User: The target is the Immunity MXAN-0049 protein domain-containing protein, possibly just one domain of it, and the binder is a 63-residue minibinder.

Target sequence: MYCGRPIEATHLPTKIELSGPKRQIPDLYDAYALFISAKVKDVVESFEPDVHQFFPIEFVWEDGSHAADRFWFVPCNRLDTVDRAKTTFEFRNLWFLDGSKKELVFNRSQIGSHHVWIDKFIVMPTPAISEALKAALDAAGITGAHCQHFPETD

Starting design: EVEVIEDENGEVIARILRIDGKTYLIRRIIKNFFMAFYINEDGDQIQIAYLKREDDKIKVYPV

How does the starting design sit?

Model: The predictions do not settle on a placement, so no contacts can be trusted. All structures and binding outcomes here are computed rather than measured. Each round is compared with the parent, the best design so far.

User: Before I put K52R on the order sheet, does it hurt binding?

Model: No, it is predicted to be essentially neutral. This swaps one positive side chain for another in the binder's fifth strand, and neither version docks convincingly. The parent stays.

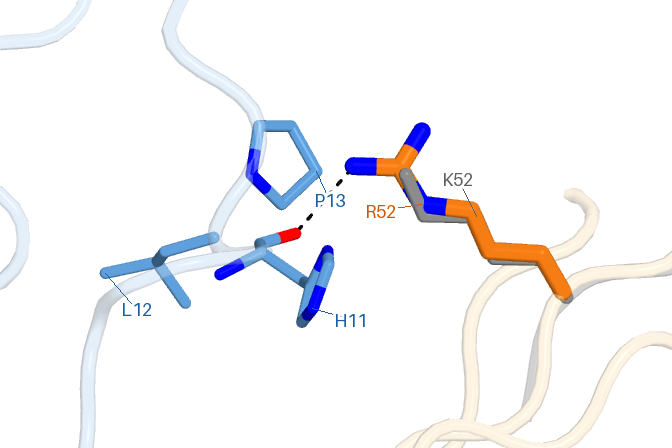
K52R near target H11, L12 and P13, with the old side chain gray, the new one orange and target residues blue. Here and below, any dashes link polar atoms that lie close in one sampled model; the text goes by what most predictions agree on, which may be fewer bonds.

User: Does the L25R variant lose affinity for the target?

Model: Yes, predicted affinity falls, so it is dropped. A charge replaces a hydrophobic side chain in the binder's third strand. That might disturb the sheet's packing, but there is no reliable pose to confirm it.

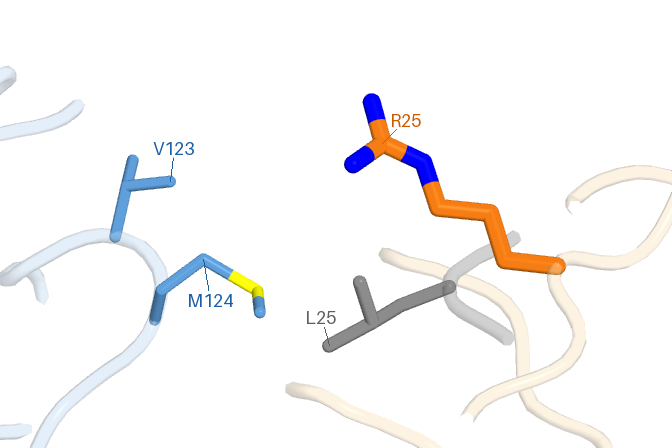
L25R with target V123 and M124.

User: Is I13L likely to make the binder stickier?

Model: No, predicted binding is unchanged. Leucine keeps the size and greasiness of this second-strand residue while moving its branch point. The placement stays uncertain, and I13 remains.

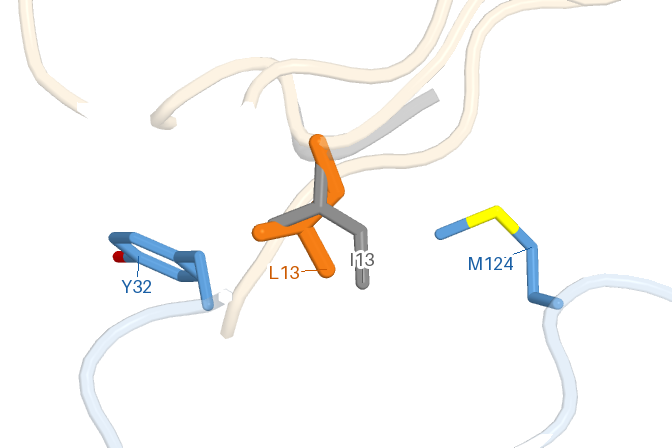
I13L with target Y32 and M124.

User: D42E: good idea or bad idea for binding?

Model: Neither, really. Modelled binding holds steady. This binder loop keeps its negative charge on a slightly longer side chain, with no clear docking either way. The parent stands.

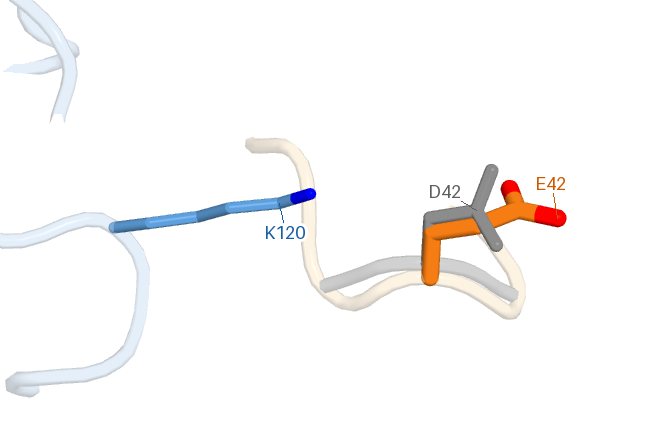
D42E with target K120.

User: Does the D7M variant bind more tightly than the parent?

Model: No, computed binding is essentially unchanged. Trading an acid for a flexible hydrophobic side chain in this binder loop leaves the pose unresolved, and the mutation is not kept.

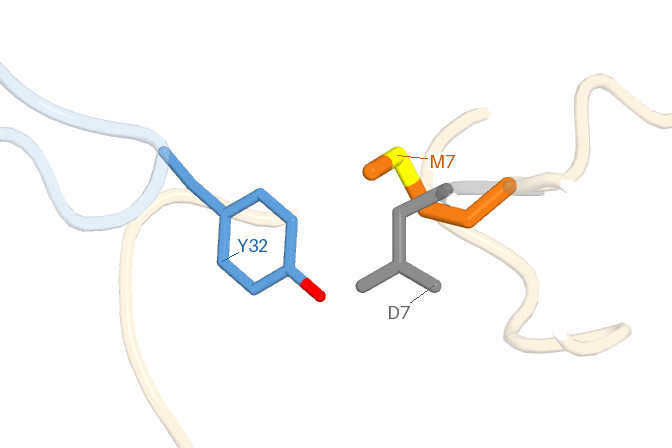
D7M with target Y32.

User: What happens to binding in the E11W/D44Y/Y50K variant?

Model: It is predicted to go down. The binder loses two acids to aromatics, one in a loop and one in the fifth strand, while a tyrosine in that strand becomes lysine. With three mutations and no dependable pose, none can be singled out. All are discarded.

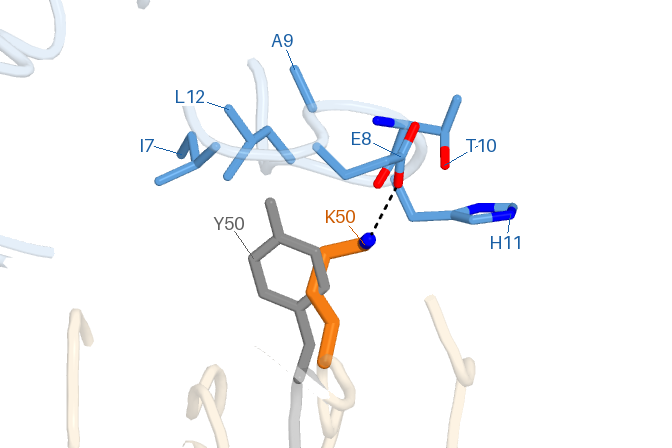
Y50K with target I7, E8, A9, T10, H11 and L12.

User: Before I order D42N, does it hurt binding?

Model: No, the prediction is about neutral. Removing this loop's charge matters as little as lengthening the side chain, at least in a binder that has no settled placement. D42 stays.

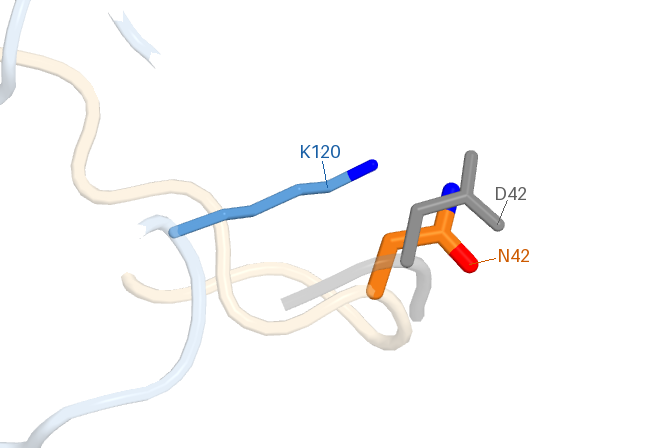
D42N with target K120.

User: Does R27K/I39L/Q47S lose affinity?

Model: Yes, it loses predicted affinity and is set aside. The binder's third strand keeps a positive charge, its fourth keeps a hydrophobic residue, and its fifth gets a shorter polar one. These look mild, and there are no trustworthy contacts to explain the decline.

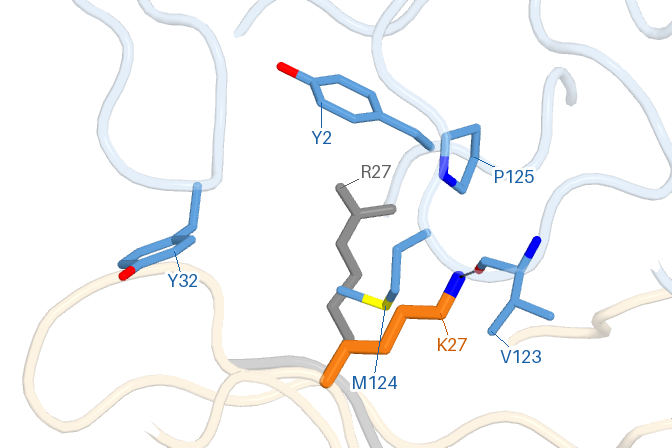
R27K with target Y2, Y32, V123, M124 and P125.

User: Is R18H/I30M/Q47K likely to make it stickier?

Model: No, it is expected to be less sticky. The binder's second strand loses most of a positive charge, the fifth gains one, and the third trades a branched side chain for an unbranched one. The pose remains uncertain and the cause unclear, so the parent stays.

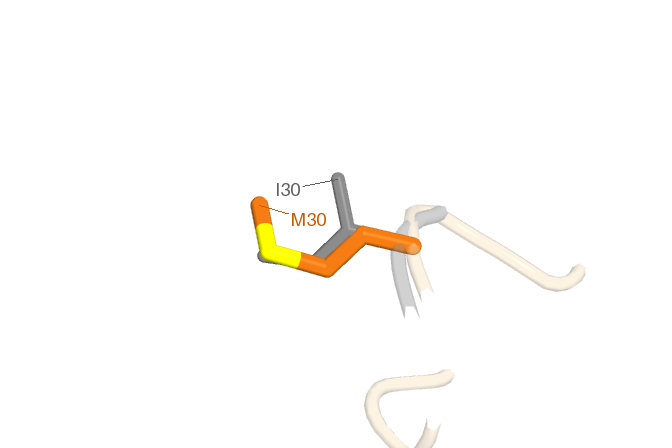
I30M, with the old binder laid onto the new pose and no target residue close enough to be drawn.

User: I16V: good idea or bad idea?

Model: Neither, as predicted binding barely moves. Valine trims one carbon from the binder's second strand and keeps the branching that suits a sheet. No firm pose emerges, and I16 is retained.

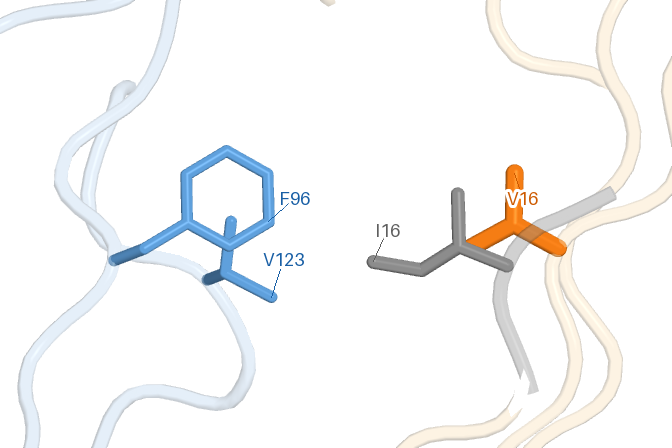
I16V with target F96 and V123.

User: Does Y61H bind the target more tightly than the parent?

Model: No, modelled binding is about the same. A smaller, more polar ring in the binder's sixth strand does not resolve the docking. The parent is still the starting design.

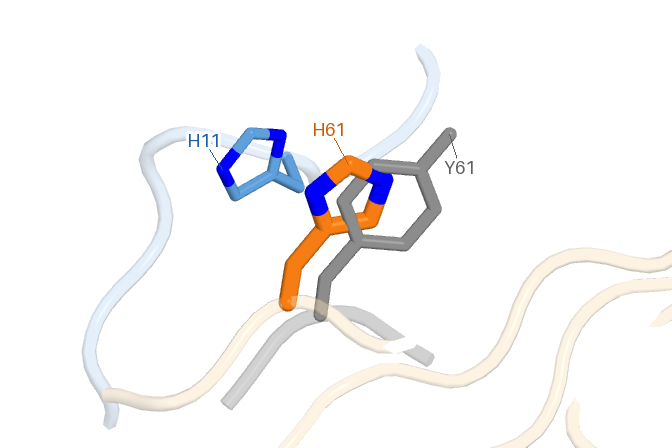
Y61H with target H11.

User: What happens to binding with G43N?

Model: It is predicted to go up, and the binder now takes a well-defined pose. N43, in the fifth strand, hydrogen-bonds through its backbone to target R78. It also hydrogen-bonds to the backbone of target K120 and rests against K120 and F121.

Glycine has no side chain to offer, whereas asparagine has a short amide suited to pairing with exposed backbone. That extra anchor plausibly helps fix the placement. G43N becomes the parent.

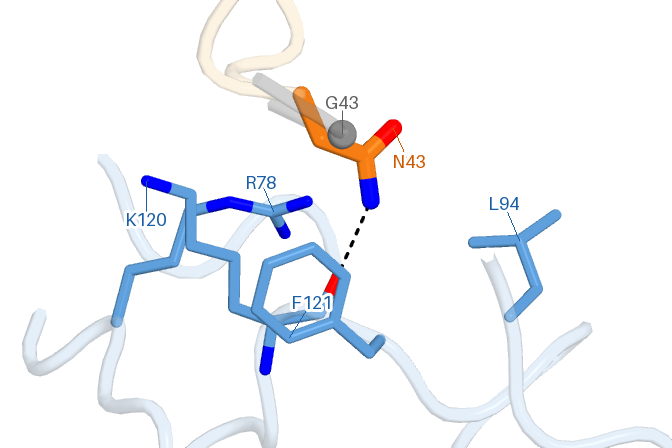
G43N with target R78, L94, K120 and F121.

User: Before R27L goes on the order sheet, does it hurt binding?

Model: Yes, predicted binding suffers. In the parent, binder R27 lies against target M124, and with leucine the whole pose becomes uncertain again. A hydrophobic residue might seem a natural partner for methionine, but arginine's reach or polar tip apparently matters here. R27 stays.

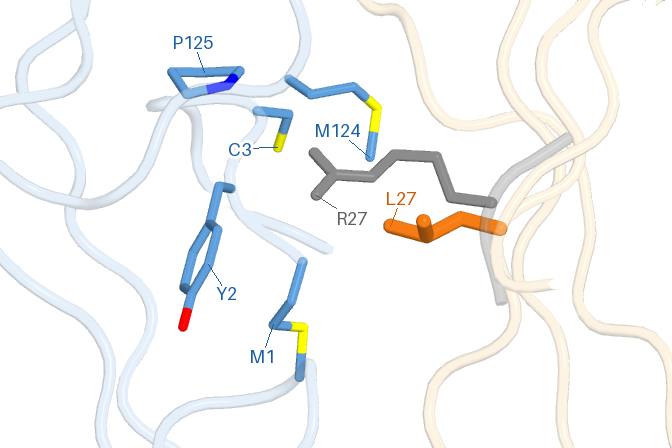
R27L with target M1, Y2, C3, M124 and P125.

User: Does the I30L variant lose affinity?

Model: No, it gains a great deal of predicted affinity. Both isoleucine and leucine at this third-strand position nestle against target P13, I16 and W72. Elsewhere, binder M35 picks up contact with target M1, while binder D7 loses a hydrogen bond to target Y32.

The unchanged partners do not explain so large a gain. Leucine branches farther from the backbone, so it may fit this hydrophobic patch better and let the sheet settle differently. The parent is now I30L/G43N.

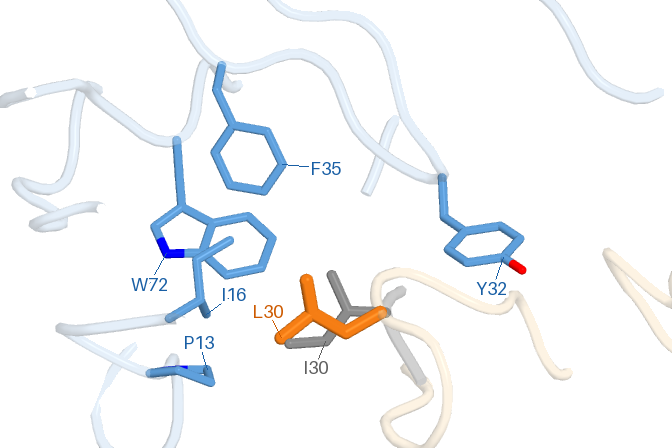
I30L with target P13, I16, Y32, F35 and W72.

User: Is E11R likely to make the binder stickier?

Model: No, the prediction is unchanged. This binder loop residue only grazes target Y32, whether glutamate or arginine, which may be why reversing its charge matters so little. E11 remains.

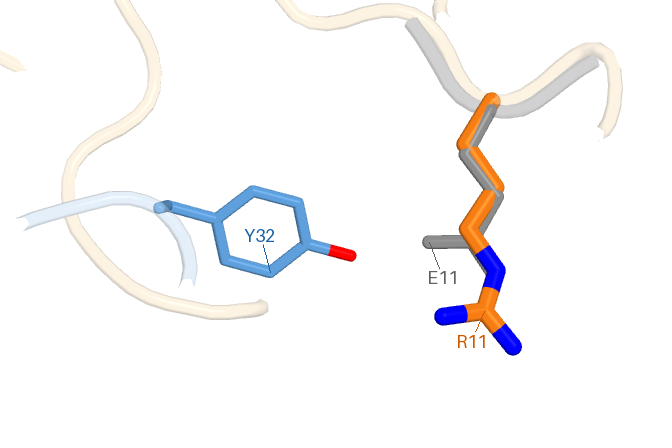
E11R with target Y32.

User: R28K/L30Y/D42S: good idea or bad idea?

Model: Bad idea by the predictions, since binding drops. Binder K28 still leans on target Y32, and S42 keeps the hydrogen bond from its backbone to target K120. Binder Y30, however, touches only I16 of the target, losing P13 and W72. A new hydrogen bond from binder R27 to the backbone of target P125 does not compensate.

The larger, polar-tipped ring may fit poorly where leucine sits, though this round does not isolate it. None of the three is kept.

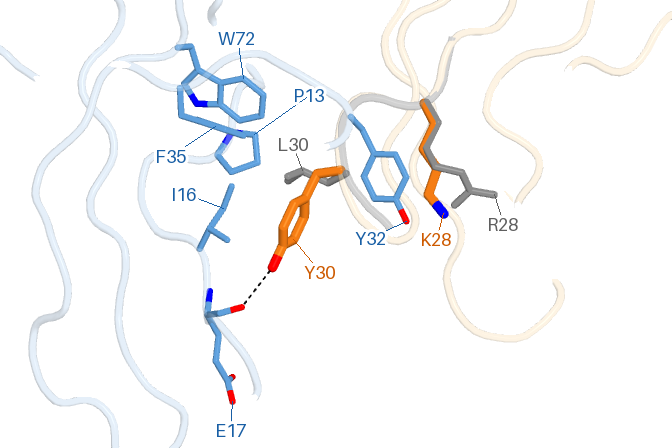
L30Y and R28K with target P13, I16, E17, Y32, F35 and W72.

User: Does I13R/M35I/Q45L bind more tightly than the parent?

Model: Yes, it is predicted to bind more tightly. Binder I13 lies against target Y32 and M124. R13 gives up M124, keeps Y32 and adds a hydrogen bond to the backbone of target A31. In the binder's fourth strand, I35 covers target M1 and I7 as methionine does, and in the fifth, L45 takes over glutamine's contact with target C3. Binder E11 and K31 also come to rest on target Y32, and binder R27 hydrogen-bonds to the backbone of target P125.

Arginine can lie along a ring while donating a hydrogen bond, and leucine suits a fairly nonpolar cysteine. Either could help, but the credit belongs to the set, and all three mutations carry forward.

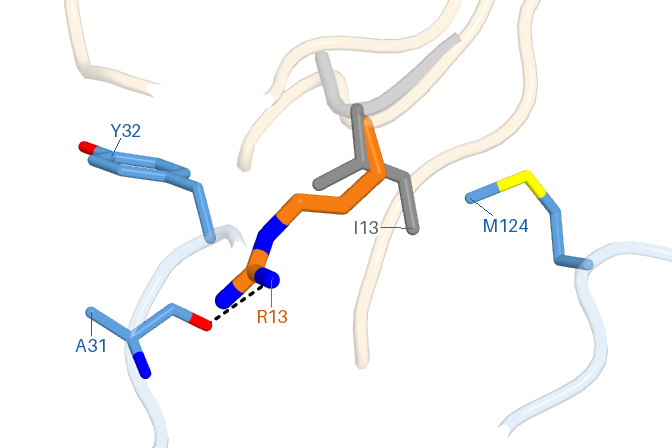
I13R with target A31, Y32 and M124.

User: Which design comes out best overall?

Model: The one carrying I13R/I30L/M35I/G43N/Q45L. Its predicted binding is far better than the starting design's, and its interface is modelled with confidence.

Final design: EVEVIEDENGEVRARILRIDGKTYLIRRILKNFFIAFYINEDNDLIQIAYLKREDDKIKVYPV

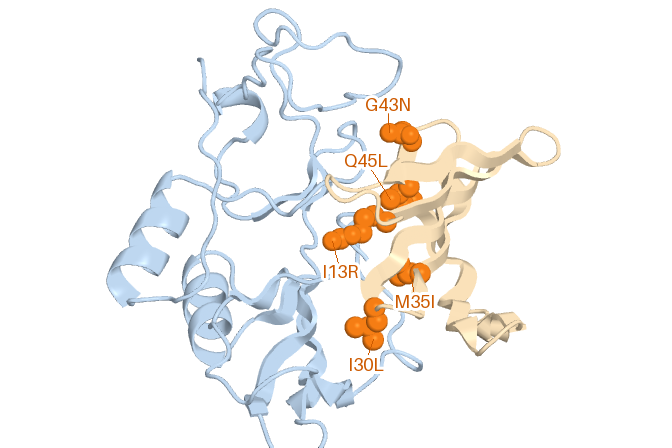
The whole final complex, with the target pale blue, the binder pale orange and the side chains that differ from the start as orange spheres.

User: What does this target want from a binder?

Model: The predictions favor a sheet with a hydrophobic middle and polar anchors around it. The clearest preferences are leucine at binder position 30, which finally sits against target P13, I16, F35 and W72, and asparagine at 43, beside target R78, K120 and F121. Next to that anchor, binder D44 forms a salt bridge with target R78.

Nonpolar binder residues I29, I35, F37 and L45 together cover target M1, C3, I7 and W72. Long, charged side chains at binder positions 11, 13, 28 and 31 surround target Y32, with R13 reaching the backbone of A31. Binder R27 lies against target Y2 and M124 and bonds to the backbone of P125. Binder Q47 and Y50 both hydrogen-bond to the backbone of target E8. Most of these roles are read from the modelled structure rather than from single mutations.

The predictions argue against leucine at binder position 27, arginine at 25 and a return to glycine at 43 or isoleucine at 30. Tyrosine at 30 and replacements at 44, 47 or 50 deserve caution, though they appear only in combinations. Neutral swaps made without a settled pose say little about what the finished interface tolerates. Overall, the predictions favor closely fitted aliphatic side chains on the hydrophobic patches and hydrogen-bond donors that can reach the target's exposed backbone.